# Tuning a minibinder against thioredoxin

The binder covers a mostly loop-built surface of thioredoxin from Iamiaceae, around its redox-active Trp-Cys-Gly-Pro-Cys motif. The patch offers nonpolar tryptophan, methionine and valine side chains, along with an aspartate and two arginines.

Target sequence: MHTPTTAHPSVRVLDEASFDEVVAAPDLPVLVDFWATWCGPCAPMADVLEAFAAAEAGRVVVASVDIDAHPGLARRFEVMSAPTLLLFVDGRPEGRWVGARGPGRLREDLAPHLARG

Starting minibinder, 66 residues: RYYDAELLGRLTYRGREYEYYVFGRREEYAFVVLWDPRTDDEYYFRIYRDDLPYAERILRRWLALQ

The two are predicted to dock like this:
């Protein structure tokens, strides 16, 4: 699997097998973007998240879940709308934001959680 | 945006008026967007096609859980 990095090299793509391992990692909070192909703002949101992940490297892990490919994960976390961002700290959900947002609003939302550092 | 989106209805929840549209139908599913004109926020949903007549109830329930 050698994909060009024109998409989002700083965002980790998760599946059902990797999800729990990644979100339970104790070193950093994990921000997960639950997205779908039928969701118009999901592509621009992924671009915002790529820039955020690159800028905040070492302070947060940013990941994504395709909710059509992994409906069990969407059900488990009650994700009914896309995009939805969930923040995990030590495997526990600690934040939830529904709907797309720009880079400034994203930084404001996440700043209290990243200051724990 | 979606140039073939169809307005399904309007709903008012806690003093805020929303519009919702279907913008795609497939064999099992329909795709719906809920739009808040005050903030220009959009919320995107996949709904079972057979449940589309109940879209307003589904969206009200979702709003209540937020």
């Amino acid at each position: 699997m050698h994909t060009p990095t024109t998409a989002h090299p700083s965002v980790r793509v998760l599946d059902e097998a990797s999800f729990d391992e990644v979100v339970a990692a104790p070193d950093l909070p994990v921000l997960v973007d639950f997205w779908a192909t039928w969701c118009g703002p999901c592509a621009p949101m992924a671009d915002v998240l790529e820039a955020f992940a690159a800028a905040e490297a070492g302070r947060v892990v940013v990941a994504s879940v395709d909710i059509d490919a992994h409906p069990g994960l969407a059900r488990r976390f009650e994700v009914m709308s896309a995009p939805t961002l969930l923040l995990f700290v030590d495997g526990r959900p600690e934040g939830r934001w529904v709907g797309a947002r720009g880079p400034g609003r994203l930084r404001e939302d996440l700043a209290p959680h990243l200051a724990r550092g | 945006r979606y140039y073939d989106a169809e307005l399904l209805g309007r709903l008012t929840y806690r003093g805020r008026e929303y519009e919702y549209y279907v913008f795609g139908r497939r064999e099992e599913y329909a795709f719906v967007v809920l739009w808040d004109p005050r903030t220009d926020d959009e919320y995107y949903f996949r709904i079972y096609r057979d449940d589309l007549p109940y879209a307003e109830r589904i969206l009200r329930r979702w709003l209540a859980l937020q």

The binder's fourth strand lies along this patch, and the backbone of its Tyr44 pairs with that of target Ala82. Each design modifies the best sequence so far, called the incumbent. All structures are models, and computation, not experiment, decides whether a substitution helps, harms or leaves binding alone.

## 1. R1P

Binder Arg1 sits in the terminal loop, with no lasting target contact. Proline leaves the ranking essentially unchanged. It makes no contact either, which probably explains the indifference. The starting sequence remains the incumbent.

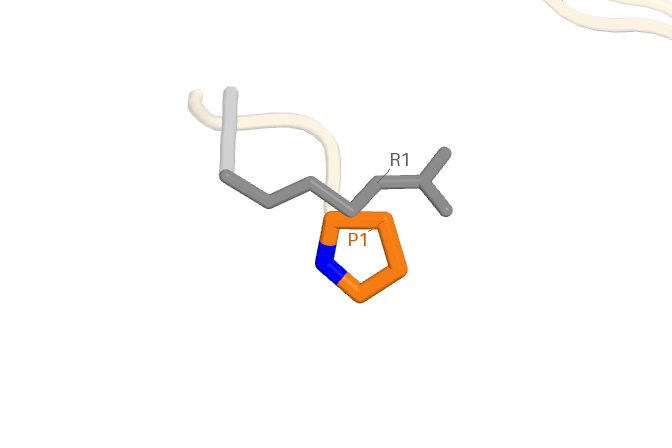
R1P, with the old side chain in gray and the new in orange; target residues, blue in close-ups, are too distant to appear here. The close-ups each come from a single predicted structure, whose polar contacts are dashed; only those that persist from model to model count as bonds in the text.

## 2. F23Y

Phe23, on the binder's second strand, only grazes target Trp38. With tyrosine, the modelled interface improves, and this design becomes the incumbent. Tyr23 hydrogen-bonds to the Trp38 backbone, suggesting that the added hydroxyl supplies a polar anchor without giving up the ring.

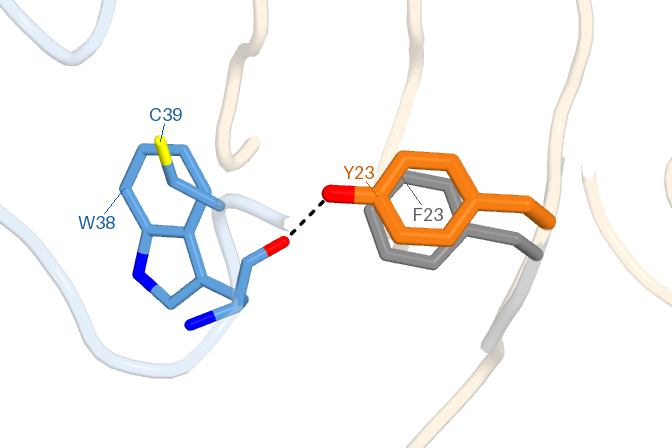
F23Y beside target Trp38 and Cys39.

## 3. Y23V+F31P+D41Y

Binder Tyr23 and Phe31 both engage target Trp38, while binder Asp41 forms a salt bridge with target Arg105. The design ranks far worse and cannot be placed reliably on the target. Lost rings, a lost charge and proline's poor fit in a strand could all contribute.

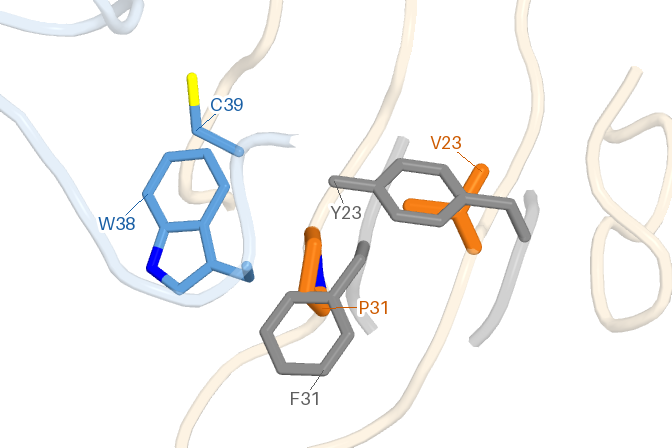
F31P and Y23V near target Trp38 and Cys39.

## 4. W62K

From the binder's helix, Trp62 rests against target Met80, Ser81 and Val98. Lysine is expected to reduce affinity sharply. It reaches only Met80, and the binder loses both the Asp41 salt bridge and Tyr44's backbone hydrogen bond to Ser81. New contacts from binder Leu65 and Gln66 do not compensate. A slim, charged chain probably cannot cover this largely nonpolar patch as an indole ring does.

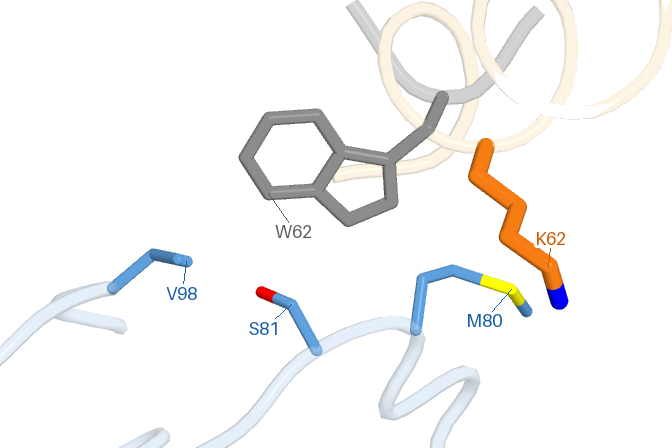
W62K with target Met80, Ser81 and Val98.

## 5. Y2H+Y44H

Binder Tyr2 has no persistent partner, whereas Tyr44 lies against target Trp38, Cys39 and Pro41. The modelled interface deteriorates. His44 keeps those neighbours and the pairing with target Ala82, but loses the backbone hydrogen bond to Ser81. The smaller, more polar ring may fit less well, although its effect is not separated from that of Y2H.

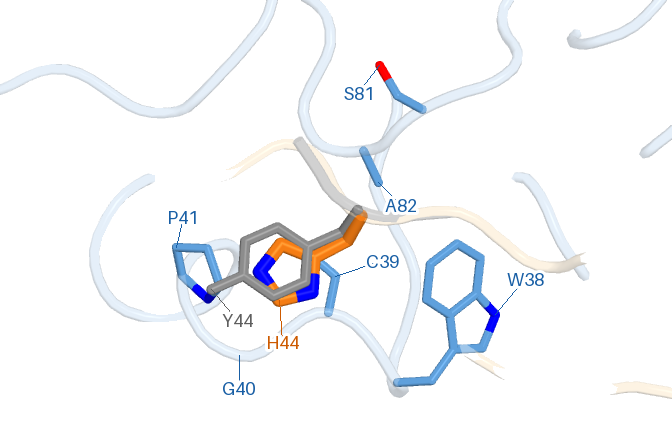
Y44H among target Trp38, Cys39, Pro41, Ser81 and Ala82.

## 6. Y23F+F31Y+R46K

All three binder residues contact target Trp38, and Arg46 also pairs with target Asp68. Predicted affinity holds about level, so the incumbent stays. The hydrogen bonds from binder position 23 to Trp38 and from Tyr44 to Ser81 disappear, but Tyr31 and Lys46 preserve their predecessors' contacts. Keeping a ring and a positive charge seems tolerable, though gains and losses may be cancelling.

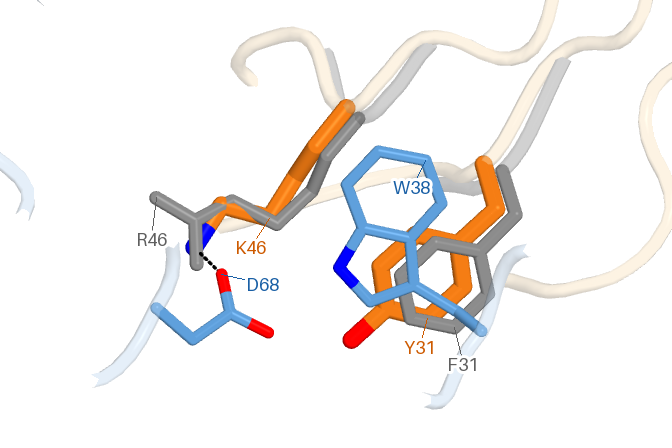
R46K and F31Y with target Trp38 and Asp68.

## 7. F45R+R46K+Q66I

Binder Phe45 leans on target Met80 and Ser81, Arg46 meets target Trp38 and Asp68, and Gln66 brushes target Arg96 and Val98. The ranking falls steeply, and no dependable binding arrangement emerges. Since Lys46 appears tolerated in the previous design, a charge beside Met80 is a plausible cause, but Ile66 cannot be excluded.

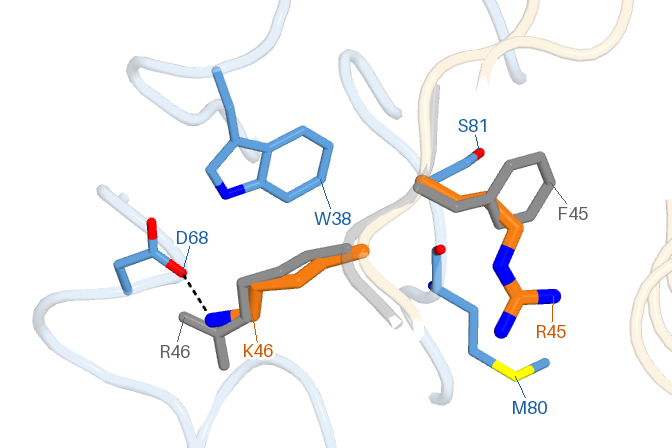
F45R and R46K with target Trp38, Asp68, Met80 and Ser81.

## 8. F31Y+R46Q+Q66T

Binder Phe31 and Arg46 sit against target Trp38, with Arg46 bridging to Asp68, while the terminal Gln66 skims target Arg96 and Val98. This combination ranks worse. Tyr31 still meets Trp38, Gln46 hydrogen-bonds to it, and Thr66 contacts Val98. Target Ser81 gains a hydrogen bond from binder Trp62 and loses one from Tyr44. The vanished Asp68 salt bridge is the likeliest cost, since glutamine is neutral.

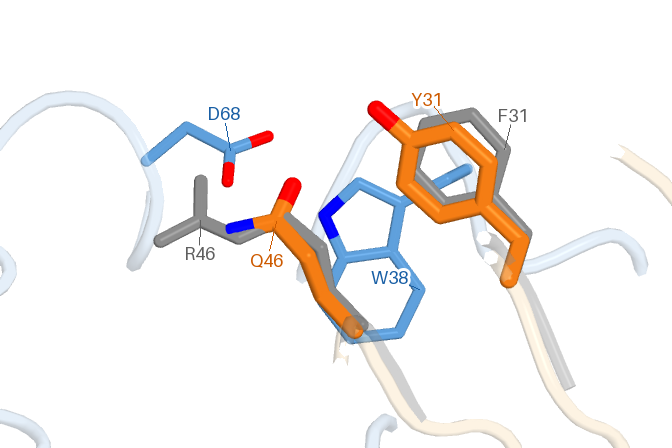
R46Q and F31Y beside target Trp38 and Asp68.

## 9. Y2F+F31L+R46I

Binder Tyr2 has no steady partner, Phe31 touches target Trp38, and Arg46 engages both Trp38 and Asp68. A large drop in affinity is expected, and the model finds no convincing placement. Removing a ring and a salt bridge together suggests that nonpolar bulk alone is insufficient here, without showing which loss matters more.

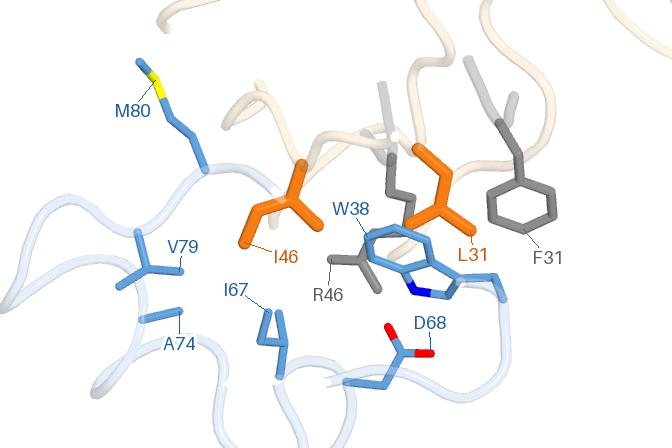
R46I and F31L with nearby target residues, including Trp38, Asp68 and Met80.

## 10. Y43S+W62V

Binder Tyr43 covers target Val98 and Gly99, and Trp62 spans target Met80, Ser81 and Val98. The modelled interface deteriorates badly. Ser43 makes only glancing contacts, Val62 no longer reaches Ser81, and Tyr44 loses its hydrogen bond there. Binder Arg61 and Leu65 pick up contacts, including a salt bridge from Arg61 to target Glu78, but these apparently cannot replace two broad rings.

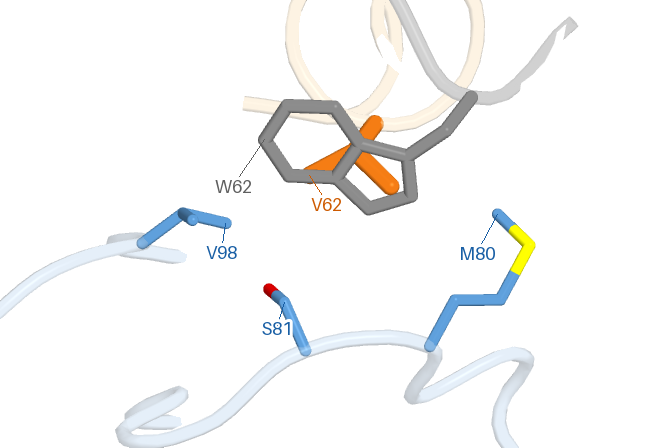
W62V with target Met80, Ser81 and Val98.

## 11. Y23F+D40G

Binder Tyr23 bonds to the backbone of target Trp38, while Asp40, in the fourth strand, has no stable target contact. The pair is expected to reduce affinity. Phe23 loses the hydrogen bond, reversing the gain of design 2. Gly40 adds no contact and may also loosen the strand.

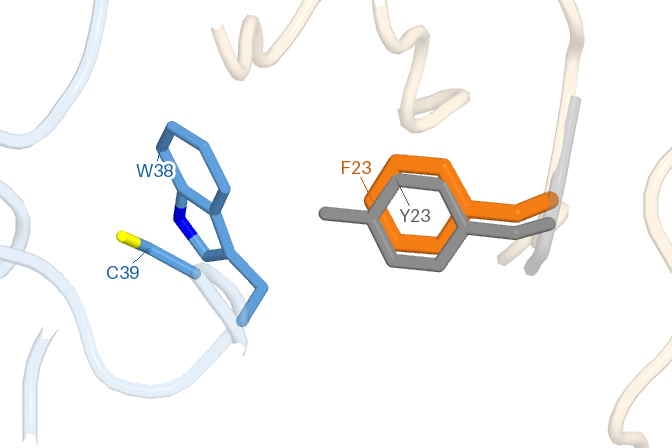
Y23F beside target Trp38 and Cys39.

## 12. R46K+Q66N

Binder Arg46 contacts target Trp38 and Asp68, whereas Gln66 scarcely reaches target Arg96 and Val98. The design ranks better and becomes the incumbent. Lys46 keeps both contacts, salt bridge included, and Asn66 hydrogen-bonds to Arg96 while settling against Val98. Binder Trp62 also gains a hydrogen bond to target Ser81 as Tyr44 loses its own. The shorter amide may suit this spot better, although neither substitution is tested alone.

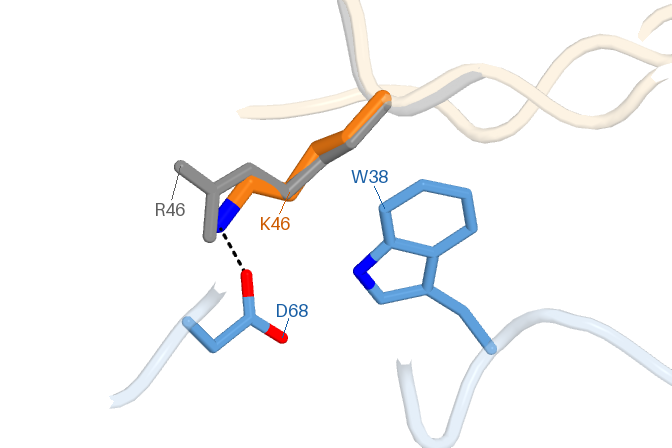
R46K with target Trp38 and Asp68.

## 13. G24A+P37V+Y48L

Binder Gly24 and Tyr48 lie in strands and Pro37 in a loop, none in sustained contact with the target. Together the substitutions are expected to enhance affinity, and all three pass into the incumbent. The new residues make no steady contacts either, so contacts do not explain the gain. Replacing a flexible strand glycine might stabilize the fold, but that is conjecture.

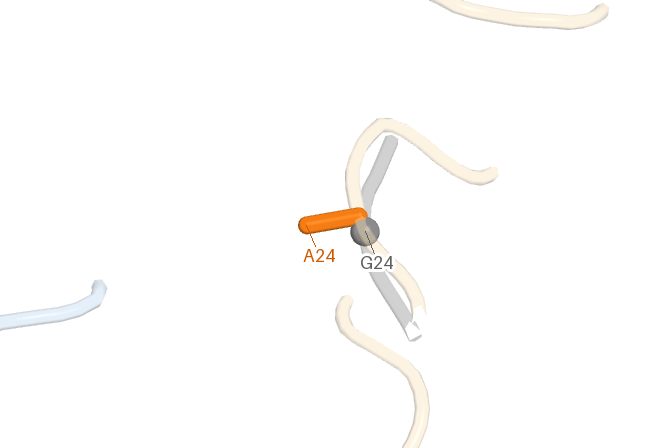
G24A, with no target residue near enough to draw.

## 14. F31L

Phe31, on the binder's third strand, presses against target Trp38. Leucine ranks far worse, even though it still touches Trp38. A flat aromatic ring probably matches the indole better than a branched chain does, which also fits the apparent tolerance of tyrosine in design 6. A contact can survive while its quality declines.

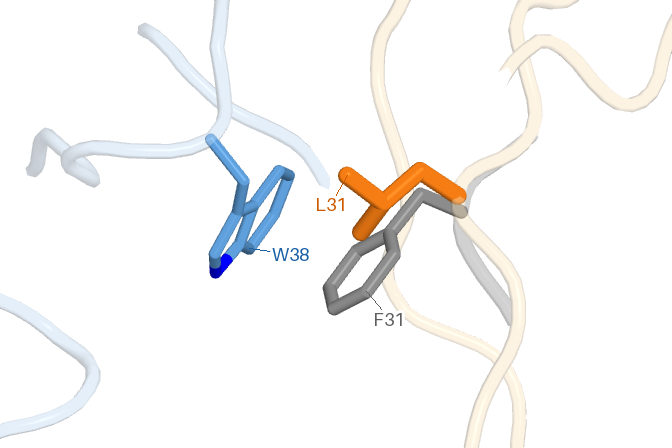
F31L against target Trp38.

## 15. W35R

Trp35 shares the binder's third strand but has no regular target partner. Predicted affinity is about the same with arginine, and the incumbent is retained. Arg35 also stays out of the interface, presumably why such a large chemical change matters so little.

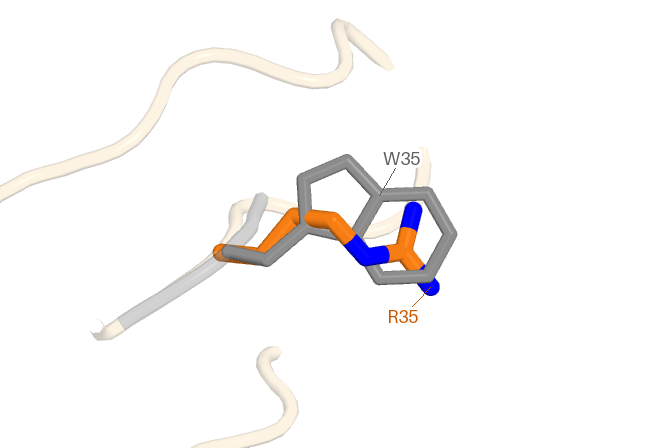
W35R, with no target residue within drawing range.

## 16. R26E

Arg26 occupies a binder loop and forms no lasting target contact. Reversing its charge leaves the ranking about where it was, so the substitution is not kept. Glu26 finds no partner either, suggesting that the target is insensitive to charge here.

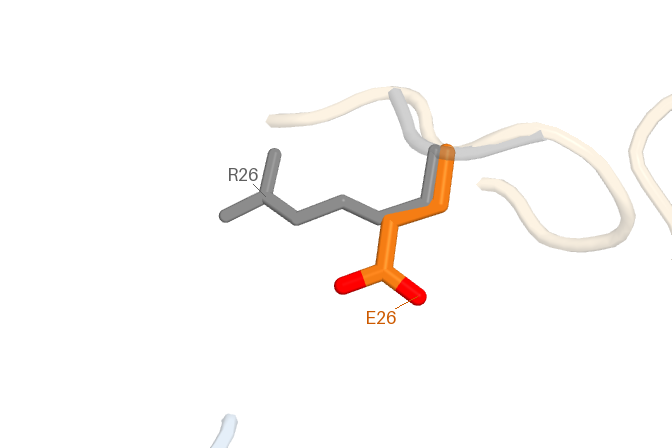
R26E, too far from the target for any of its residues to appear.

## 17. W62R

In the incumbent, Trp62 covers target Met80, Ser81 and Val98 and hydrogen-bonds to Ser81. Arginine is expected to reduce affinity greatly, and the binder's position becomes uncertain. As with lysine, a flexible cation seems a poor replacement for the broad indole, even one that can donate hydrogen bonds.

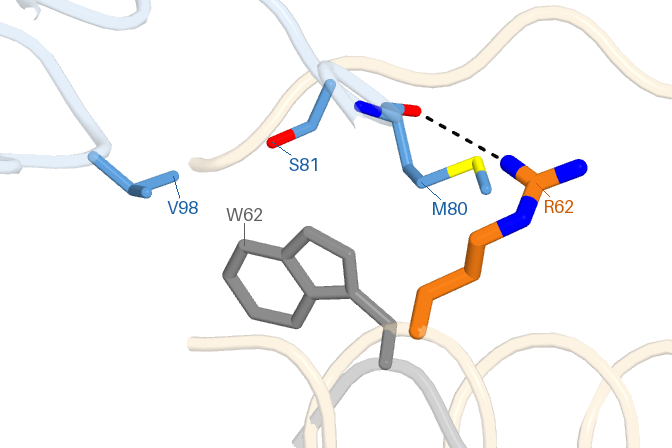
W62R with target Met80, Ser81 and Val98.

## 18. F45A+W62F

Binder Phe45 and Trp62 share target Met80 and Ser81, with Trp62 extending to Val98. The modelled interface deteriorates severely. Ala45 only brushes target Trp38 and Met80. Phe62 keeps its neighbours but cannot hydrogen-bond to Ser81, which regains its bond with binder Tyr44. Thinner coverage of Met80 is a likely cause, though either substitution could dominate.

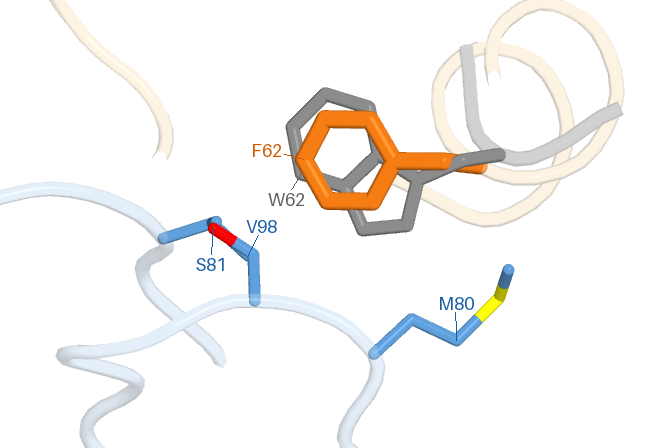
W62F with target Met80, Ser81 and Val98.

## What this target wants from a binder

Design 13 is the overall best and ranks far better than the start. It carries F23Y+G24A+P37V+R46K+Y48L+Q66N.

Final sequence: RYYDAELLGRLTYRGREYEYYVYARREEYAFVVLWDVRTDDEYYFKILRDDLPYAERILRRWLALN

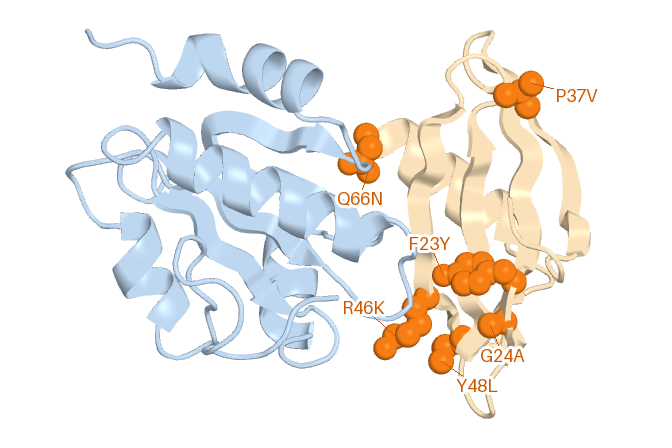
The final complex, with the target in pale blue, the binder in pale orange and side chains that differ from the start as orange spheres.

The predictions favor aromatic coverage of two patches, on either side of a strand paired with target Ala82. Around target Trp38, they favor binder Phe31 and Tyr44 for packing and Tyr23 for a hydrogen bond to the backbone. Over target Met80, Ser81 and Val98, they favor binder Trp62, supported by Phe45 and Tyr43. The evidence is clearest at positions 23, 31 and 62, each of which is changed alone.

Polar partners complete the modelled interface: a positive side chain at binder position 46 for target Asp68, Asp41 for target Arg105, and Asn66 for target Arg96. These preferences rest on combined substitutions and are less certain.

The predictions argue against lysine or arginine at binder position 62 and leucine at 31, and more tentatively against shrinking the rings at 43 to 45 or neutralizing 46. Positions outside the interface appear more forgiving and can still offer gains.